Engineer: The target is a MoaD/ThiS family protein from Myxococcia.

Target sequence: MRVGFYATLRKIVGTKYVEFPFSEEPALRQVIDAVLLAYPELSDELLDESGEFSHRIHLMVDGRSSKWLPGGLDTVVTTDQTIEFFPAVAGG

Starting nanobody, numbered sequentially: EVQLVESGGGLVQPGGSLRLSCAASGSILNVFISAWYRQAPGKGRELVAGIRGDGITEYADSVKGRFTISRDNAKNTLYLQMNSLRPEDTAVYYCAFIASNRRSKGATTYWGQGTLVTVSS

In silico complex, binder last:
């Protein structure tokens, strides 16, 4: 499964795309957890203070926002899809 | 101020066992993810095992069936039981907690200073 990182997230990860192996098709929550375990320095960006996925980050599945998926972060994705993390607020 | 302190490392023969502990000094209010990483000389840091606050565990393929991660929430202590140790498990082992931080709007990762595990005849 290809996972993309943009802007400040890309700087933390050190590259734009990373391949994450999953033996079964994961839910988006499992993708987020795998990313956090691989790159724990992303925690301040990806999680809010309650430990939930931050509203400051857009999570895209093949270019479509996860906000429009019926299951939200419980949506199961296929390993041939591209999952992308974008900061929702740019600049300041 | 929070510090993580690892203990339980040492020299052990192949096939032996060690139990690592990671204790937090100070208050960590909500731990969302805790994990053990290791770094062998001249290599990058790699994930060994992780555990979420809900108890879901993850393991690197190289340690599955040999290592067991666990956590004592009351003591904010993370454990790694390492069985059937091999020379390739030789590394400095680090614990990490991803937890809430009242000084920030997100989570913070706290790291230990590391404990050396050497597996050698």
């Amino acid at each position: 499964m290809r996972v993309g990182f943009y802007a400040t997230l890309r700087k933390i990860v050190g590259t734009k795309y990373v391949e994450f192996p999953f033996s079964e098709e994961p839910a988006l929550r499992q993708v987020i957890d795998a990313v956090l375990l691989a790159y724990p320095e992303l925690s301040d960006e990806l999680l809010d203070e309650s430990g939930e996925f931050s509203h400051r980050i857009h999570l895209m599945v093949d270019g479509r926002s996860s906000k429009w998926l019926p299951g939200g972060l419980d949506t199961v994705v296929t390993t041939d899809q591209t999952i992308e993390f974008f900061p929702a607020v740019a600049g300041g | 101020e929070v510090q993580l302190v690892e203990s339980g490392g040492g020299l052990v023969q192949p096939g032996g066992s060690l139990r690592l502990s990671c204790a937090a000094s100070g208050s960590i209010l909500n731990v969302f993810i805790s994990a053990w990483y290791r770094q062998a000389p001249g290599k990058g840091r790699e994930l060994v095992a992780g555990i979420r606050g809900d108890g879901i565990t993850e393991y690197a393929d190289s340690v599955k069936g040999r290592f067991t991660i666990s956590r004592d929430n009351a003591k904010n202590t993370l454990y790694l039981q390492m069985n059937s140790l091999r020379p390739e498990d030789t590394a400095v082992y680090y614990c990490a907690f991803i937890a809430s931080n009242r000084r920030s709007k997100g989570a913070t990762t706290y790291w230990g200073q590391g404990t050396l595990v050497t597996v050698s005849s």

Analyst: All structures and binding effects here are predictions, not experimental measurements.

Engineer: What does the binder replacement F32P do?

Analyst: Predicted binding is reduced. In CDR1, F32 rests against target loop residues S50 and G51. Proline removes the aromatic ring and constrains the backbone, but the variant has no reliable pose to show which matters.

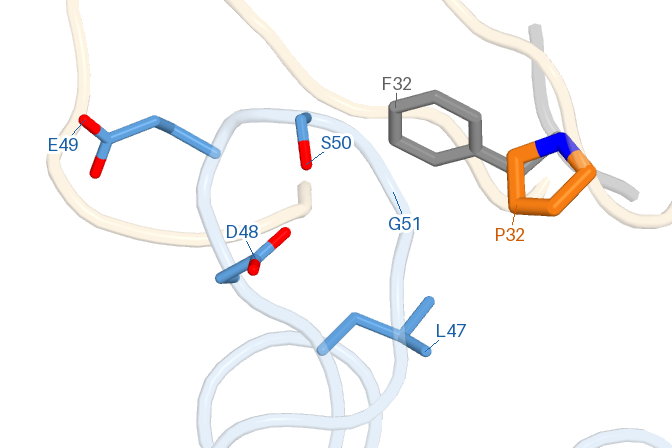
F32P, with the old side chain gray, the new one orange and target residues L47 to G51 blue. In every panel, a dashed line is a polar contact in that particular model; the text counts only contacts that most of the models share.

Engineer: And F32Q?

Analyst: It is computed to be strongly unfavorable. The binder cannot be placed with confidence, perhaps because glutamine gives up the ring's packing without supplying a compensating interaction.

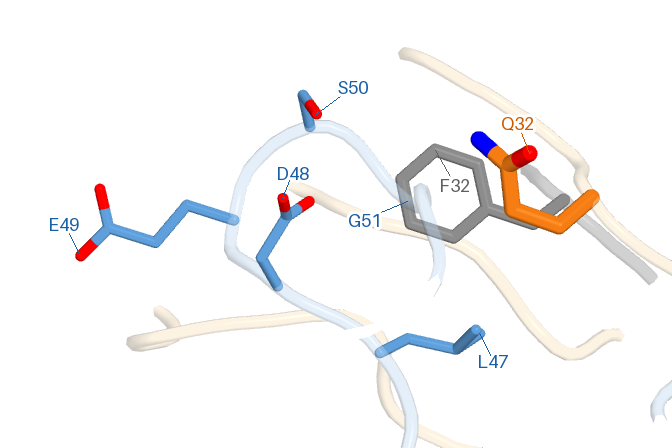
F32Q beside target residues L47 to G51.

Engineer: What about R52W+S100K?

Analyst: The predicted effect is strongly negative. R52, in CDR2, forms a salt bridge with target D33, while S100, in CDR3, only grazes target E49. Tryptophan cannot keep that bridge, but the new pose is uncertain and this step does not separate the replacements.

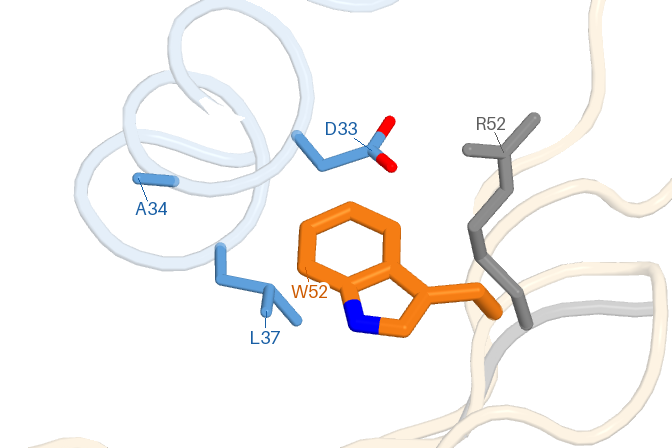
R52W overlaid on the earlier pose, near target D33, A34 and L37.

Engineer: How does I33T+G106T fare?

Analyst: Predicted binding is greatly reduced. I33 in CDR1 lies against target L36 and L37, and the backbone of G106 in CDR3 hydrogen-bonds to target D44. No dependable complex emerges; lost hydrophobic packing or a crowded loop could be responsible.

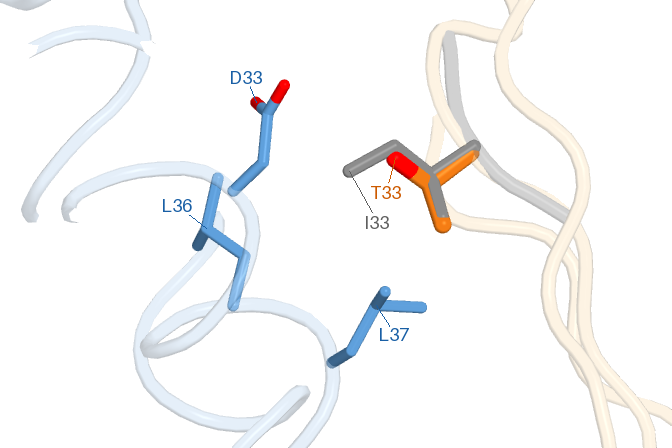
I33T overlaid on the earlier pose, with target D33, L36 and L37.

Engineer: And G106A alone?

Analyst: This is computed to be highly unfavorable. A single added methyl group leaves the pose unresolved. In this version of CDR3, the backbone bond to target D44 may need a conformation that glycine adopts more easily.

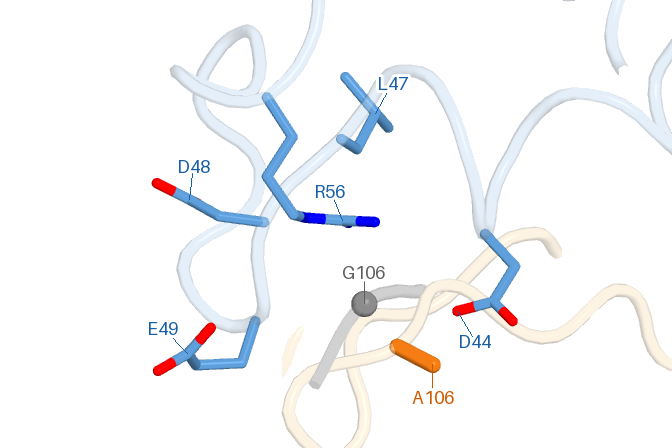
G106A overlaid on the earlier pose, near target D44, L47 and R56.

Engineer: What happens with F32S+G50F?

Analyst: The predicted effect is very negative. Serine removes the ring that meets target S50 and G51, while phenylalanine adds bulk where the binder's G50, in CDR2, skims target L37. Either could explain why no convincing pose remains.

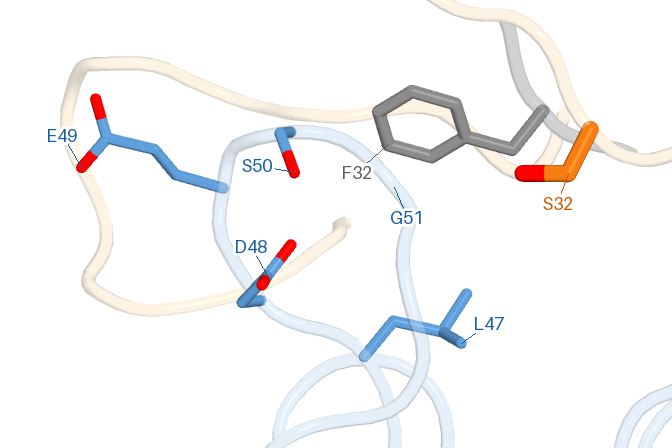
F32S beside target residues L47 to G51.

Engineer: What does R52W do by itself?

Analyst: Predicted binding is sharply reduced, even without S100K. The salt bridge to target D33 becomes impossible, and the large indole may fit poorly against the helix, though the pose is too uncertain to tell.

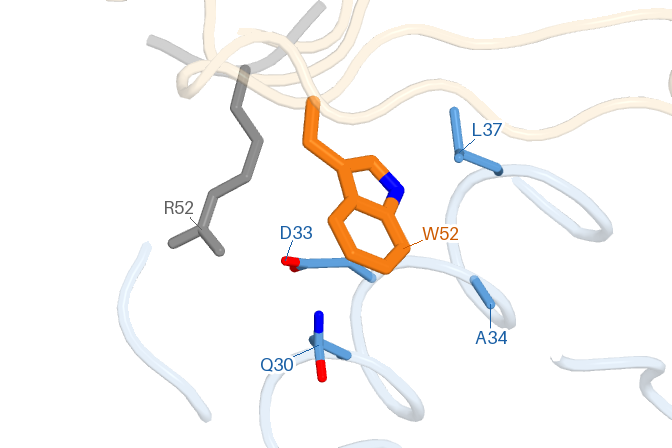
R52W with target Q30, D33, A34 and L37.

Engineer: How about I98R+K105R, both in CDR3?

Analyst: The pair is computed to be strongly unfavorable. I98 contacts target P40 and S43, and K105 shares a backbone hydrogen bond with target E49. Burying a charge at 98 seems the greater risk, but neither replacement is isolated and no trustworthy pose results. The starting design remains the running best.

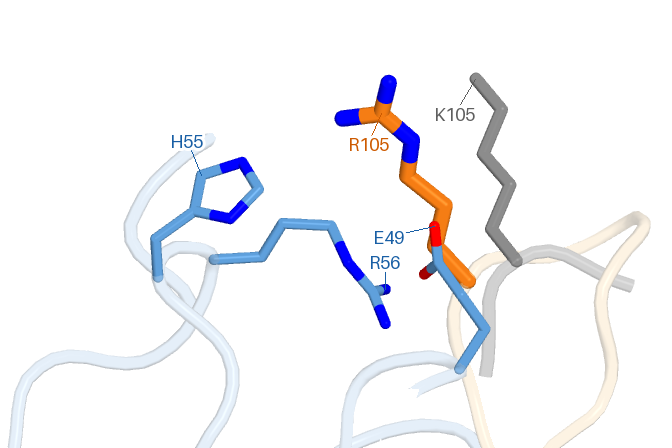
K105R overlaid on the earlier pose, with target E49, H55 and R56.

Engineer: And R52F+A107G?

Analyst: Predicted binding is improved, making this the running best. F52 gives up the salt bridge but lies against target D33 and L37. In CDR3, G107 trades alanine's packing against target S43 and L47 for backbone hydrogen bonds to S43, keeping the one to D44. The binder's K105 gains contacts with target D44 and a salt bridge to E45, while its I33 loses target L37.

Neither replacement can take sole credit. Still, the bridge from position 52 is dispensable here, which suggests that tryptophan's problem is at least partly size.

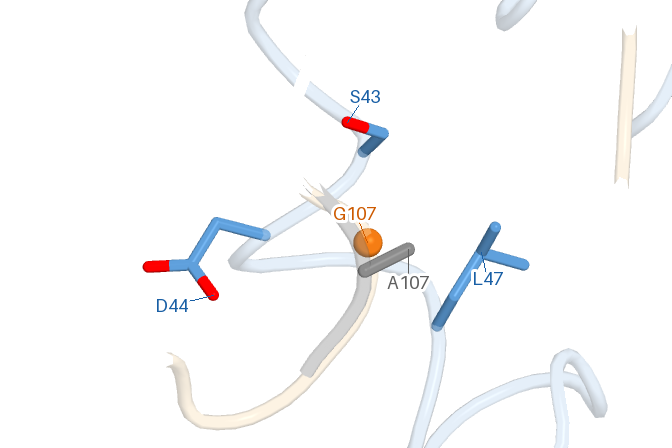
A107G with target S43, D44 and L47.

Engineer: On that background, what does F32R do?

Analyst: The predicted effect is positive, and R32 joins the running best. Where phenylalanine rests on target S50 and G51, arginine forms a salt bridge with D33, lies along L47 and hydrogen-bonds to the G51 backbone. Its long chain and charged tip seem to suit this mixed surface, despite the nearby positive charge of target R29. Other contacts shift too: binder N30 gains target S50, binder I98 exchanges target S43 for L36, and binder K105 loses target D44.

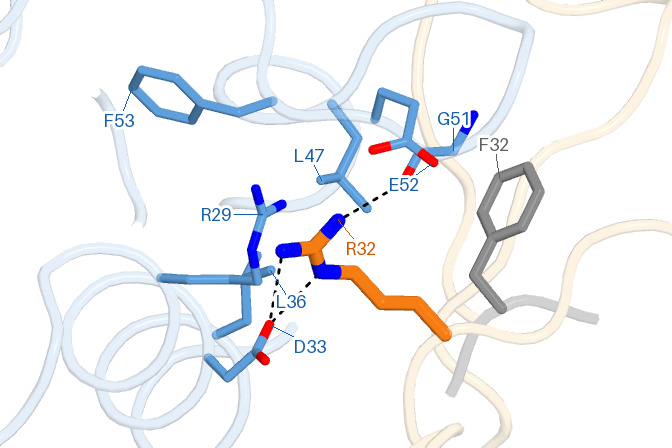
F32R among target R29, D33, L47 and G51.

Engineer: What about G106E?

Analyst: It is computed to be unfavorable. G106 now only brushes the target, near D44, L47, D48, E49 and R56. Glutamate finds no lasting partner, plausibly because that patch is mostly acidic. Binder T108 gains hydrogen bonds, but binder S100 loses its bond to the backbone of target E49.

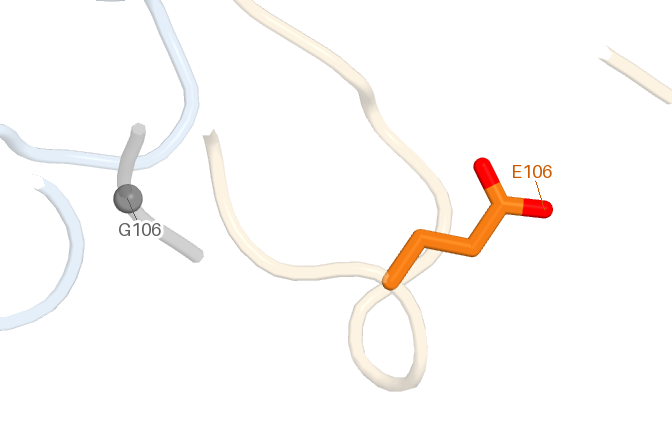
G106E with the old binder overlaid on the new pose and no target residue close enough to draw.

Engineer: And S100Y?

Analyst: Predicted binding is reduced. Serine touches target E49 and hydrogen-bonds to its backbone, whereas tyrosine leans on target S50 and G51. Binder N30 also loses its contact with S50, so the ring seems a poor exchange for a small, well-placed hydroxyl.

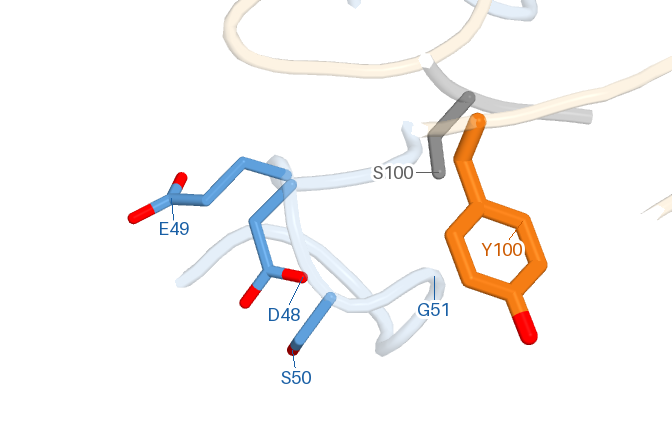
S100Y beside target residues D48 to G51.

Engineer: How does G106N do?

Analyst: The predicted effect is negative. Asparagine turns none of glycine's glancing contacts into a stable one, and binder S100 loses its hold on target E49. Since asparagine is neutral, charge repulsion cannot explain every loss at 106; a side chain without a partner may simply disturb the loop.

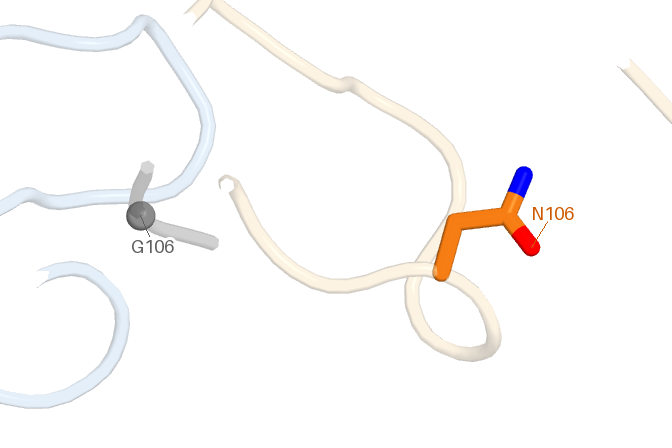
G106N with the old binder overlaid on the new pose and no target residue within drawing range.

Engineer: What does R32D do?

Analyst: It is computed to be very unfavorable. Arginine's salt bridge to target D33 is lost, and no credible pose remains. Aspartate is probably too short to span the site and would bring a negative charge toward D33.

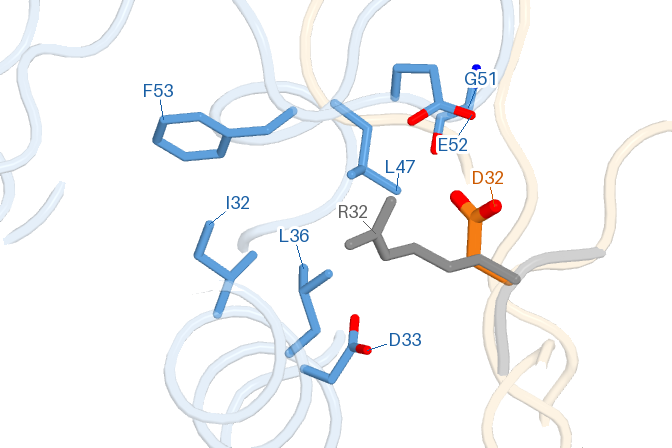
R32D overlaid on the earlier pose, near target D33, L47 and G51.

Engineer: And G106R?

Analyst: This step is computed to be favorable and becomes the running best. Unlike glycine, arginine settles against target D44 and R56 and forms a salt bridge with E45, apparently outweighing the like charge of R56. Binder N30 gains a hydrogen bond to the backbone of target E49, while binder G107 loses one to target S43. A side chain here seems to pay when it reaches a partner. The earlier alanine and threonine sit beside A107, so they are not directly comparable.

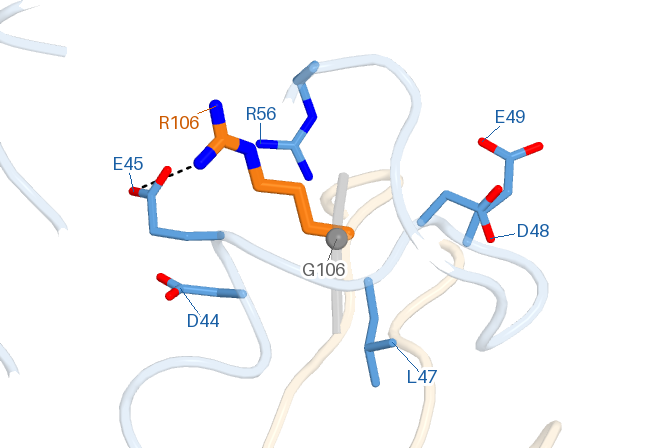
G106R with target D44, E45 and R56.

Engineer: What about K105P?

Analyst: Predicted binding is reduced. Both residues make only marginal contact near target D48 and E49, and the hydrogen bond from binder N30 moves from target E49 to S50. These contacts do not really explain the loss, though proline may restrict CDR3.

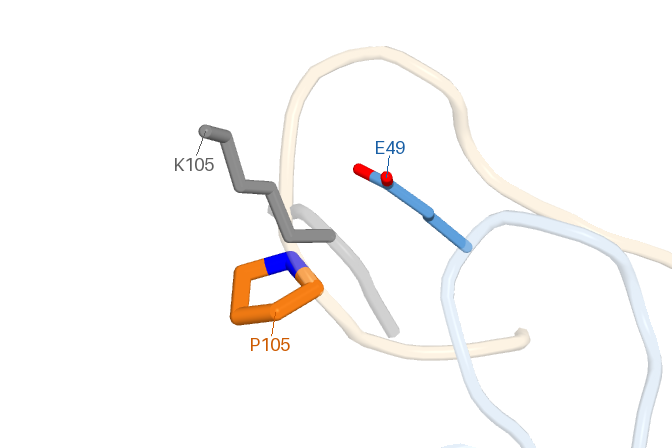
K105P near target E49.

Engineer: And G50N in the binder?

Analyst: Predicted binding is essentially unchanged, so glycine stays. Asparagine makes fuller contact with target L37, and binder I33 shifts from target L36 to L37. Binder Y37 and E58 lose packing against target P40 and L37 respectively, so gains and losses may cancel.

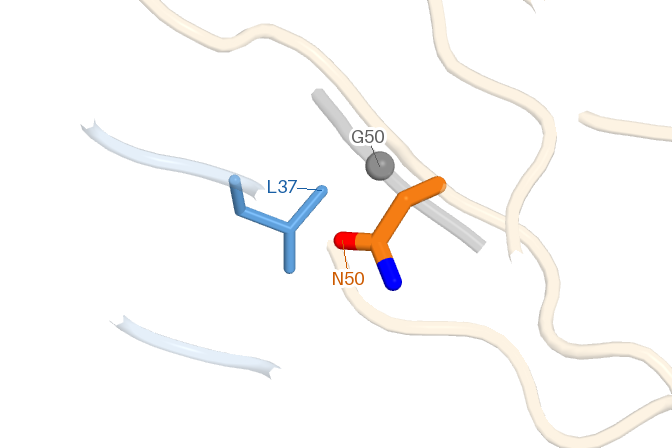
G50N beside target L37.

Engineer: How does R32Y+T109H fare?

Analyst: The predicted effect is strongly negative. Tyrosine cannot form the salt bridge to target D33, and histidine replaces a CDR3 threonine that hydrogen-bonds to target S43 and the P40 backbone. The resulting pose is unreliable, and either replacement could be responsible.

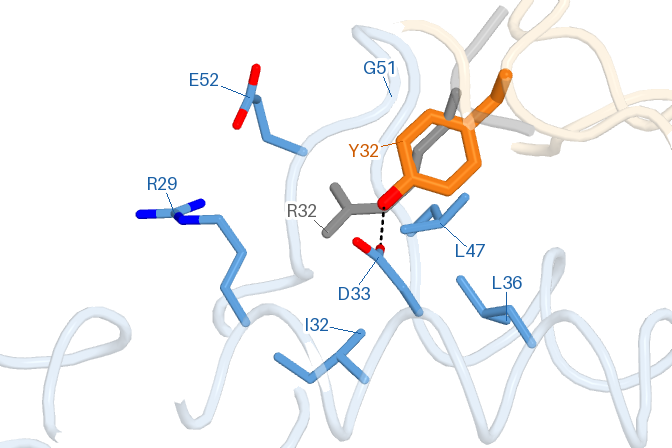
R32Y among target R29, D33, L47 and G51.

Engineer: What does I33F do?

Analyst: Predicted binding is greatly reduced. I33 fits against target D33 and L36, whereas the variant has no well-defined placement. The space beside that helix may be too tight for a ring.

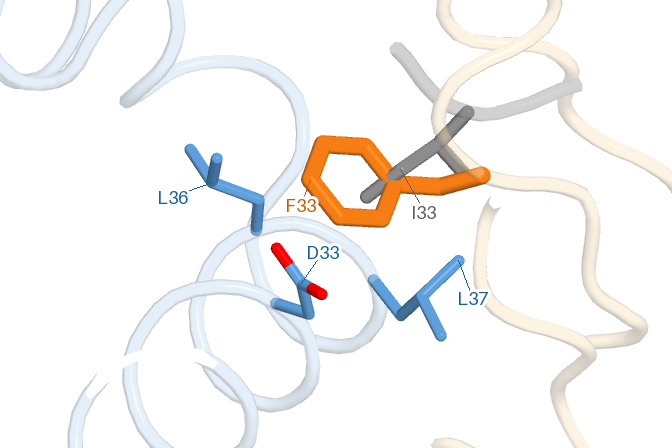
I33F with target D33, L36 and L37.

Engineer: Which design is best overall?

Analyst: The one carrying F32R+R52F+G106R+A107G. Its predicted binding is greatly improved over the start, and its interface is modelled with confidence.

Its sequence: EVQLVESGGGLVQPGGSLRLSCAASGSILNVRISAWYRQAPGKGRELVAGIFGDGITEYADSVKGRFTISRDNAKNTLYLQMNSLRPEDTAVYYCAFIASNRRSKRGTTYWGQGTLVTVSS

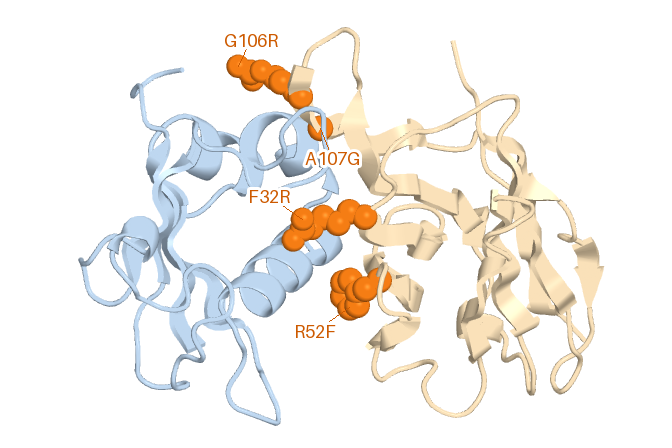
The whole final complex, with the target pale blue, the binder pale orange and side chains that differ from the start as orange spheres.

Engineer: What does this target want from a binder?

Analyst: The predictions favor long, positive side chains that reach its acidic residues: binder R32 for target D33, and binder R106 for target E45. They also favor hydrophobic cover over target L36, L37 and P40, supplied by binder I33, F52 and I98 with framework Y37, L47 and W111. Framework R45 pairs with target E41, though no step tests these framework residues.

In CDR3, the preferred design keeps small hydrogen-bonding residues, S100 for target E49 and T109 for target P40 and S43, plus G107, whose benefit is seen only together with F52. The predictions argue against acidic or neutral amide side chains at binder positions 32 and 106, proline at 32 or 105, and extra bulk such as phenylalanine at 33, tryptophan at 52 or tyrosine at 100.